A lone phenylalanine sits among the strands that form this binding site, with isoleucines and lysines nearby and acidic loops around the edges. It belongs to the target, a DUF4367 domain-containing protein from Compostibacillus humi.

Target sequence: MDKAKEIFQDETPVNVNYEAEDFSLYVPKRFDINSADEHNVILQDGDQKYIVFYNELEDSRSKLHYNEAKTIGTLAFEAFEDEGKFGYIRIMPDEGEGYEIQVGIGGVKITTLTKKGNMEKDAEEMMNIAKSIVANS

Starting binder, a 65-residue minibinder: SKENARLFKILAEQDRKFLEELGKRKGLSEEEVRELLYRYLSRFRPDFVDKGDLTEEEFEEIVRE

Predicted structure:
Amino acid sequence: MDKAKEIFQDETPVNVNYEAEDFSLYVPKRFDINSADEHNVILQDGDQKYIVFYNELEDSRSKLHYNEAKTIGTLAFEAFEDEGKFGYIRIMPDEGEGYEIQVGIGGVKITTLTKKGNMEKDAEEMMNIAKSIVANS
Amino acid sequence: SKENARLFKILAEQDRKFLEELGKRKGLSEEEVRELLYRYLSRFRPDFVDKGDLTEEEFEEIVRE
Repeated sequence: MDKAKEIFQDETPVNVNYEAEDFSLYVPKRFDINSADEHNVILQDGDQKYIVFYNELEDSRSKLHYNEAKTIGTLAFEAFEDEGKFGYIRIMPDEGEGYEIQVGIGGVKITTLTKKGNMEKDAEEMMNIAKSIVANS
Repeated sequence: SKENARLFKILAEQDRKFLEELGKRKGLSEEEVRELLYRYLSRFRPDFVDKGDLTEEEFEEIVRE
């Protein structure tokens, strides 16, 4: 949680390195880039998949995904806001001893299912990816 | 894996909500929205079905909900 907030607040630019159909993003070297459409890119690290969702109908300050993310049984749910963007992180239980992490910035949402030992690293990388996303010209 | 199968369900529900809203804004029928959803999610067959996270039957069931 604290690391996700630090990444959200960090003003250092995150440079894109991959161009999807309607948006571009930063993809860390450890990830493979799998299938994509106009609104989603699937990233993969080993067996673990990440859904990167780009909602072109919403801008960087949108609270739509945050409001939709409200639910019973969250383990952590925290919002972040600055002058130009609105962000959040939500952690939910998954089946067994697993967890669902969702990170959002405006119209961007990234989701994965993970284990406790990977959660901090996943949250950091997901926030970096989310803040990098820009619409294609 | 079971995790990736559950992740696909999350993707499908996310896309469904998005396309329903897009359809309202563009005046699309419910059938037109369903067809778009099927087309969009079918692009992920290589990732989820061909790699063994889902059977073709499980994929169709989730998409046609």

The binder's first helix lies across the target's Ile51, Phe53 and Thr111, while its second covers the stretch from Asn34 to Ile42. Every structure here, and every gain, loss or tie, is a computational estimate rather than a measurement. Each design changes binder residues in the best design so far and is compared with it.

## Design 1

Changing Arg43 to Ser, Pro46 to Ser and Phe48 to Leu lowers predicted affinity. All lie in helix 2. Ser43 gives up arginine's salt bridges to the target's Glu21 and Glu38, and Leu48 keeps the target's Ile42 but loses Lys49. Either loss could contribute.

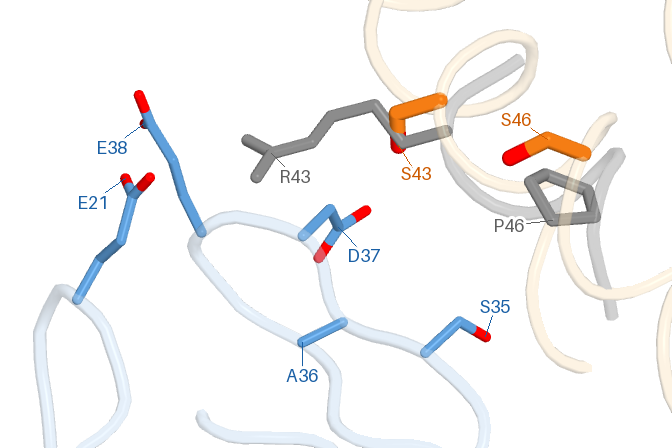
Arg43 to Ser and Pro46 to Ser near the target's Asp37 and Glu38, with old side chains gray, new ones orange and target residues blue. In every panel, a dashed line is a polar contact in that particular model; some don't hold up in repeat predictions, and the text doesn't count them.

## Design 2

With Asp15 to Leu, in helix 1, computed binding goes up. The aspartate hydrogen-bonds to the target's Asn40 but sits near the like charge of Asp37. Leucine only grazes Asn40, so relief from repulsion probably outweighs the lost bond. This becomes the best design so far.

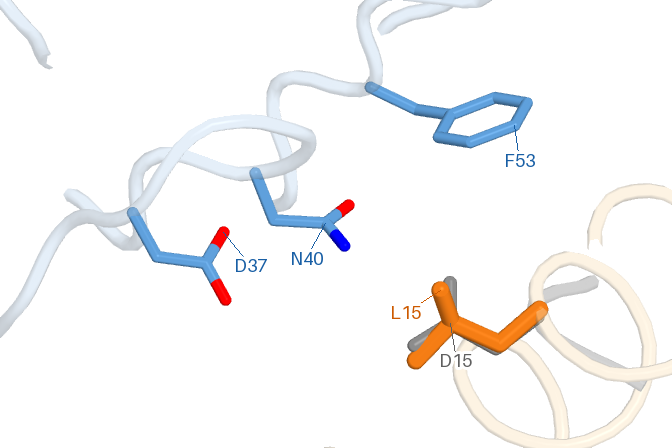
Asp15 to Leu beside the target's Asp37, Asn40 and Phe53.

## Design 3

Leu7 to Phe, Ile10 to Val, Arg43 to Asp and Phe44 to Leu together give a design far inferior by the score. The model cannot place it reliably, so its contacts are unknown. Phenylalanine may crowd Leu7's niche among the target's Ile51, Thr111 and Leu113, and Asp43 may repel the target's Asp37.

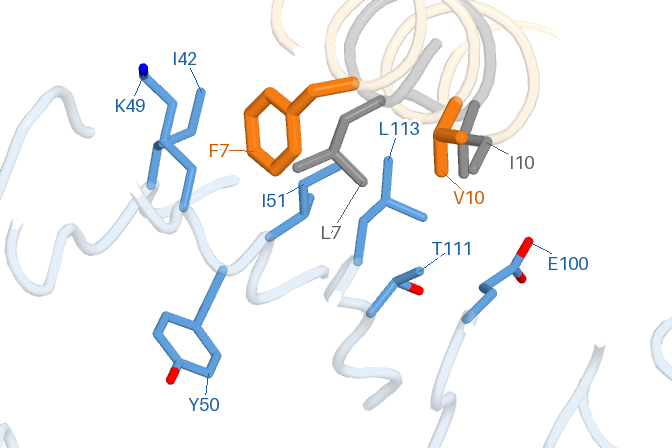
Leu7 to Phe and Ile10 to Val near the target's Ile51, Thr111 and Leu113.

## Design 4

Phe18 to Tyr makes the design less likely to bind, by the model. This helix 1 ring still touches the target's His39, Phe53 and Leu57, and adds a hydrogen bond to Glu56. The binder's Tyr40 and Arg43 lose hydrogen bonds, but the local contacts do not explain the decline.

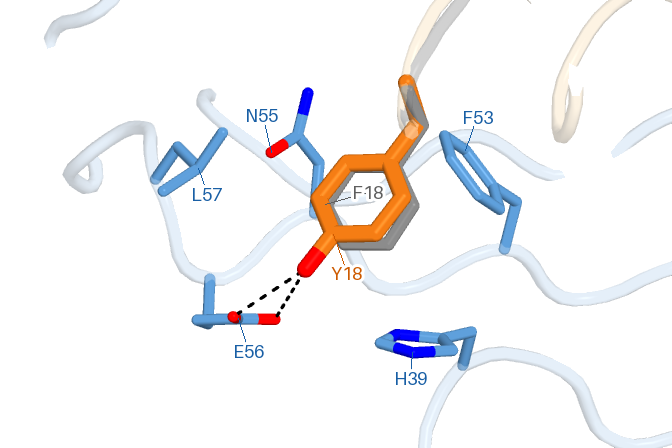
Phe18 to Tyr among the target's His39, Phe53, Glu56 and Leu57.

## Design 5

After Leu11 to Lys, predicted affinity falls sharply. Leucine rests against the target's Ile51 from helix 1. Lysine keeps that contact, reaches Ile42 and hydrogen-bonds to Asn40, but tucking a charge beside isoleucines probably costs more than the bond repays.

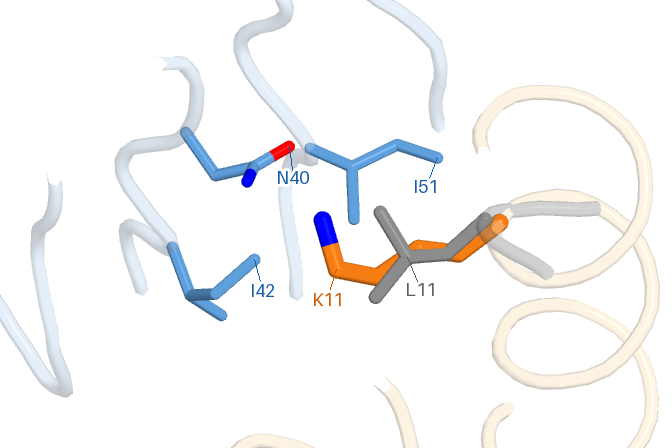
Leu11 to Lys beside the target's Asn40, Ile42 and Ile51.

## Design 6

Combining Glu35 to Ala, Asp47 to Glu and Asp53 to Val sends computed binding far down. In helix 2, Glu47 trades a hydrogen bond to the target's Ser35 for one to Asn34 and forms a salt bridge with Lys49. The other changed positions make no lasting target contact. The binder's Tyr40 and Arg43 slip off the target's Asp37, though the cause of so large a drop is unclear.

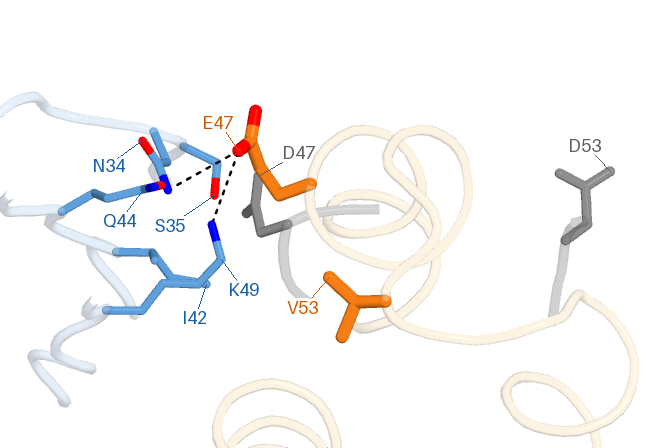
Asp47 to Glu and Asp53 to Val near the target's Asn34, Ser35 and Lys49.

## Design 7

With Leu22 to Trp, Tyr40 to Phe and Phe44 to Trp, the design is expected to be a much weaker binder. Trp22 adds a hydrogen bond to the target's Glu56, while Phe40 loses those to Glu38 and His39. Trp44 covers roughly the same patch as before, but its bulk may disturb the neighboring Arg43, which loses contact with the target's Asp37.

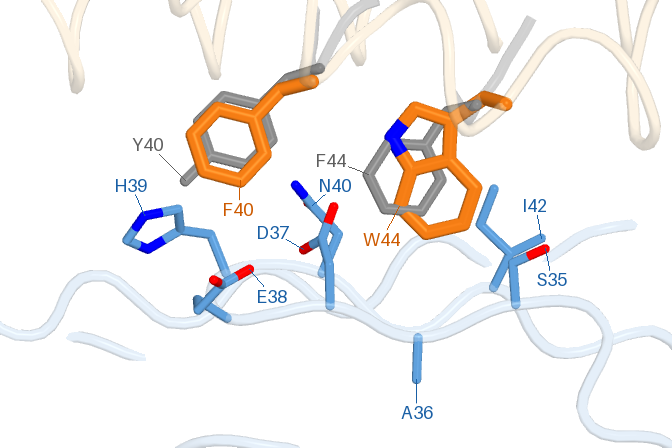
Phe44 to Trp and Tyr40 to Phe along the target's Ser35 to Asn40 stretch.

## Design 8

Arg64 to Tyr leaves predicted affinity about level. Neither side chain, out in helix 3, holds a contact with the target, which probably explains the tie.

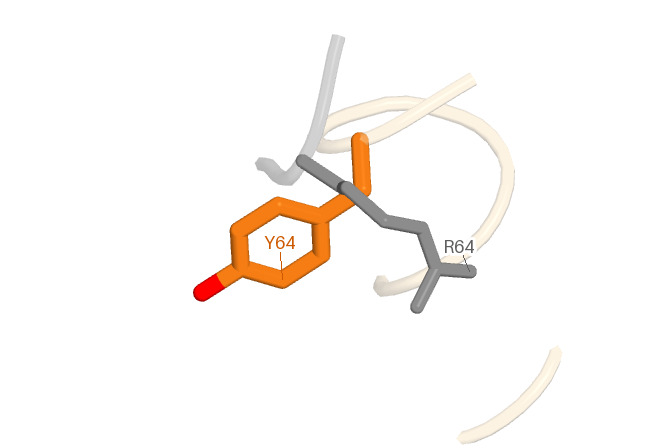
Arg64 to Tyr, with no target residue close enough to draw.

## Design 9

Arg6 to Lys, Gln14 to Ser, Arg39 to Glu and Asp47 to Glu raise predicted affinity. Lys6 keeps a salt bridge to the target's Asp94 and exchanges Glu95 for Glu100. The smaller Ser14 still touches the target's Phe53 and hydrogen-bonds to Lys109, while position 39 stays off the interface.

Glu47 again pairs with the target's Lys49 and Asn34, as suits a longer acid. It also appears in design 6, however, so it cannot take sole credit. All four changes carry forward.

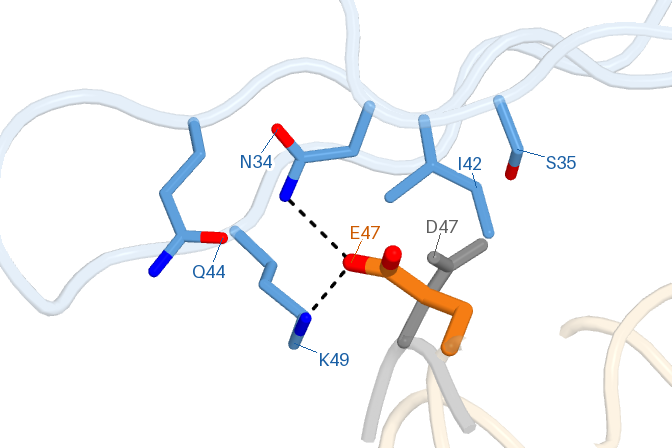
Asp47 to Glu among the target's Asn34, Ile42 and Lys49.

## Design 10

Glu3 to Gln, Phe18 to Tyr and Leu22 to Ile produce a near tie by the score. Gln3 and Ile22 preserve contacts with the target's Leu113 and Leu57, respectively. Tyr18 bonds to the target's Glu56 but leaves Phe53, perhaps an even trade. The changes are not kept.

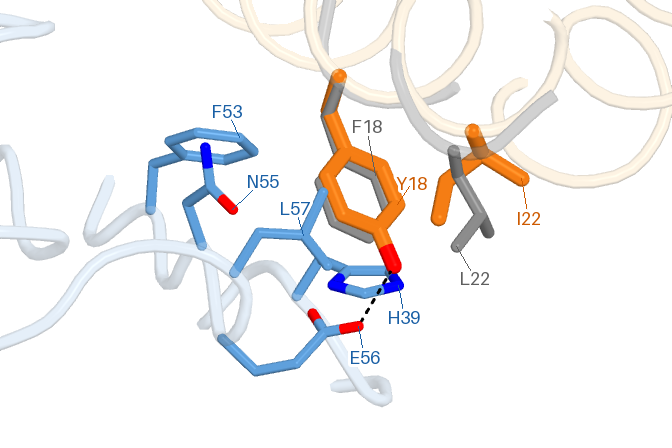
Phe18 to Tyr and Leu22 to Ile near the target's Phe53, Glu56 and Leu57.

## Design 11

Under Lys2 to His, Glu21 to Asp, Phe44 to Val and Lys51 to Ser, computed binding goes down. Val44 retains only the target's Ile42, whereas the ring also spans Ser35, Asp37 and Asn40. His2 loses a salt bridge to the target's Glu95, and Asp21 sits near the like charge of Glu58. These costs apparently outweigh removing Lys51's charge from beside the target's Lys49.

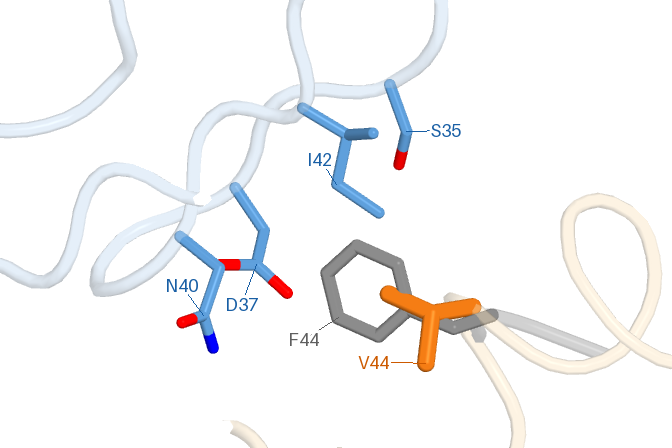
Phe44 to Val facing the target's Ser35, Asp37, Asn40 and Ile42.

## Design 12

Phe18 to Tyr, alone on the design 9 background, leaves computed binding essentially unchanged and is not kept. The ring retains its contacts and bonds to the target's Glu56. Given design 4, that bond seems to bring no advantage by itself, perhaps because the hydroxyl must shed water to form it.

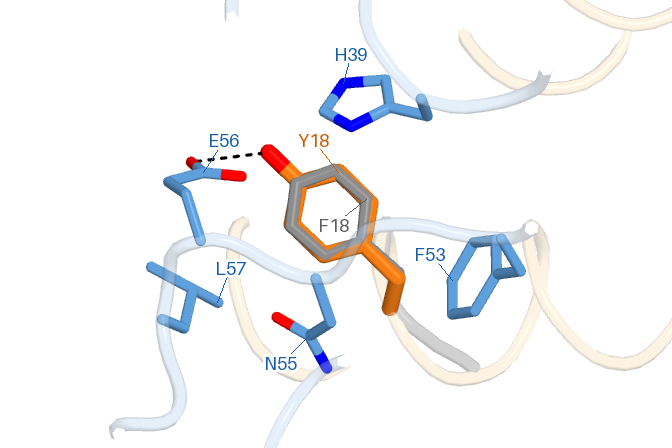
Phe18 to Tyr beside the target's Phe53, Asn55 and Glu56.

## Design 13

Lys6 to Gln, Leu11 to Tyr, Phe18 to Lys and Tyr40 to Arg make the design far less likely to bind, by the model. Tyr11 hydrogen-bonds to the target's Asn40, and Lys18 and Arg40 form salt bridges with its Glu56 and Glu38, respectively. Yet Lys18 leaves the target's Leu57, and the binder's salt bridges from positions 6 and 43 vanish. The new polar contacts seem poor compensation.

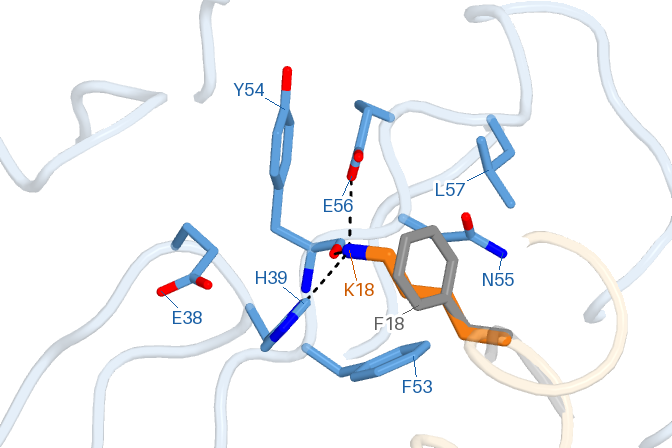
Phe18 to Lys among the target's His39, Phe53, Glu56 and Leu57.

## Design 14

The combination of Lys2 to Asn, Ile10 to Val, Glu47 to Ile and Asp53 to Phe is inferior by the score. Val10 still meets the target's Thr111, and the new ring in the binder's loop touches the target's Lys49. But Ile47 cannot keep glutamate's bonds to the target's Lys49 and Asn34, and Asn2 reduces a salt bridge with Glu95 to a hydrogen bond. Lost charge pairing is a plausible cause.

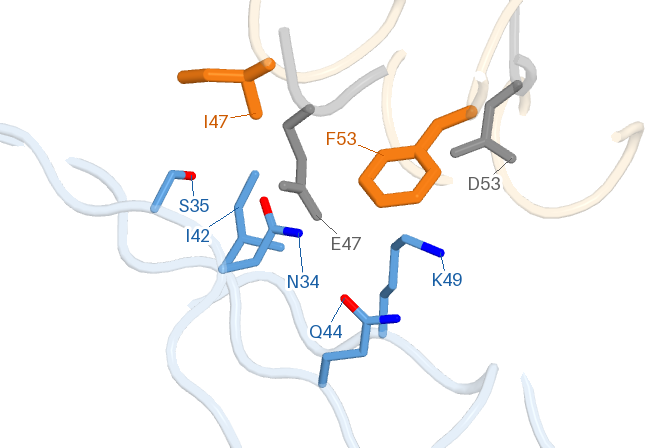
Glu47 to Ile and Asp53 to Phe near the target's Asn34, Ser35 and Lys49.

## Design 15

With Lys2 to Asn, Asn4 to Trp, Leu22 to Met and Phe48 to Asp, predicted affinity drops steeply. Asn2 leaves the target's Glu95, and Met22 only brushes Leu57. Asp48 abandons the target's Ile42 and Lys49, while Trp4 spreads over both. Replacing a well-seated ring with a charge may be costly, though no change is isolated.

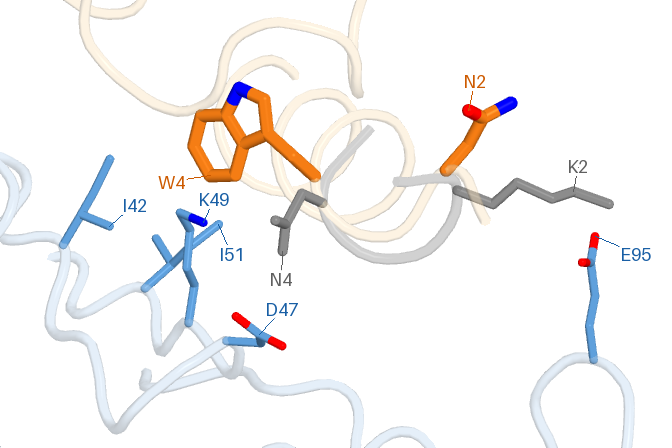
Asn4 to Trp and Lys2 to Asn near the target's Ile42, Lys49 and Glu95.

## Design 16

Phe18 to Tyr, Glu20 to Arg and Leu36 to Lys yield what is expected to be a stronger binder. Tyr18 bonds to the target's Glu56 as before, and Arg20 and Lys36 make no persistent target contact. Elsewhere, the binder's Leu15 reaches the target's Phe53, and its Arg25 pairs with Glu58. Since tyrosine alone is neutral, the added positive charge may help near this acidic surface. All three changes carry forward.

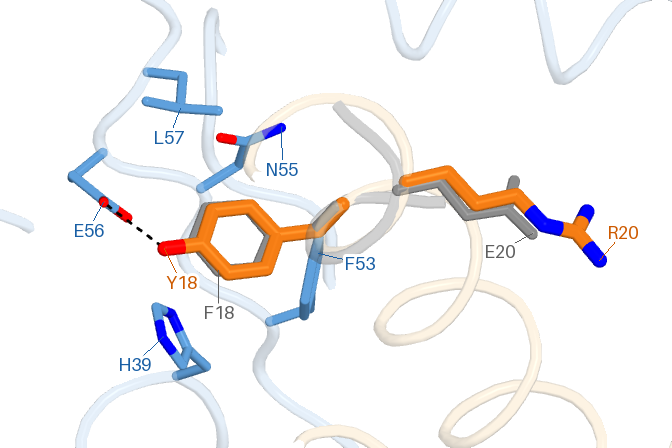
Phe18 to Tyr and Glu20 to Arg, with the target's His39, Glu56 and Leu57.

## Design 17

Tyr40 to Phe makes little difference to computed binding and is not kept. Both rings lean against the target's His39, so the hydroxyl seems dispensable here, although the binder's Arg25 loses its salt bridge to the target's Glu58.

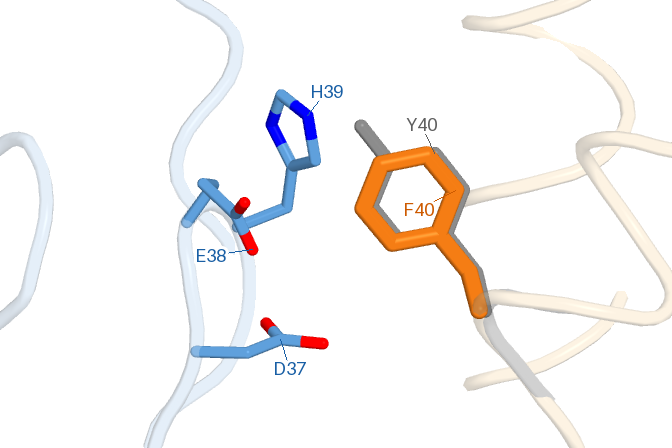
Tyr40 to Phe beside the target's Asp37, Glu38 and His39.

## What the target wants

Design 16 is the best overall, with a confidently modelled interface and predicted affinity far above the start. It combines the changes from designs 2, 9 and 16.

Final sequence: SKENAKLFKILAESLRKYLRELGKRKGLSEEEVREKLYEYLSRFRPEFVDKGDLTEEEFEEIVRE

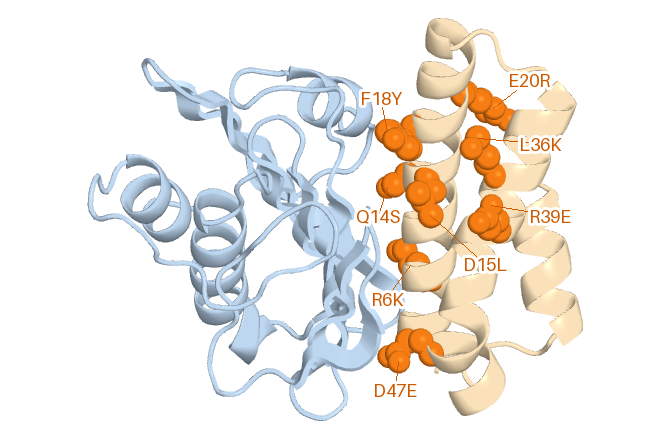
The final complex, with the target pale blue, the binder pale orange and side chains that differ from the start as orange spheres.

The predictions favor a nonpolar center. The binder's Leu7 and Leu11 cover the target's Ile51, and Leu15 and an aromatic ring at 18 meet His39 and Phe53. The binder's Phe44 and Phe48 cover the target's Ile42.

Around that center, they favor complementary charges: the binder's Lys2 and Lys6 toward the target's acidic Asp94, Glu95 and Glu100, its Arg43 toward Asp37 and Glu38, and an acid at 47 toward Lys49.

The clearest things to avoid, each tested alone, are aspartate at binder position 15 and lysine at 11. Combined changes also argue, less firmly, against resizing Phe44 or putting charges at 18 or 48. In these predictions, an extra hydrogen bond is no assurance of a gain.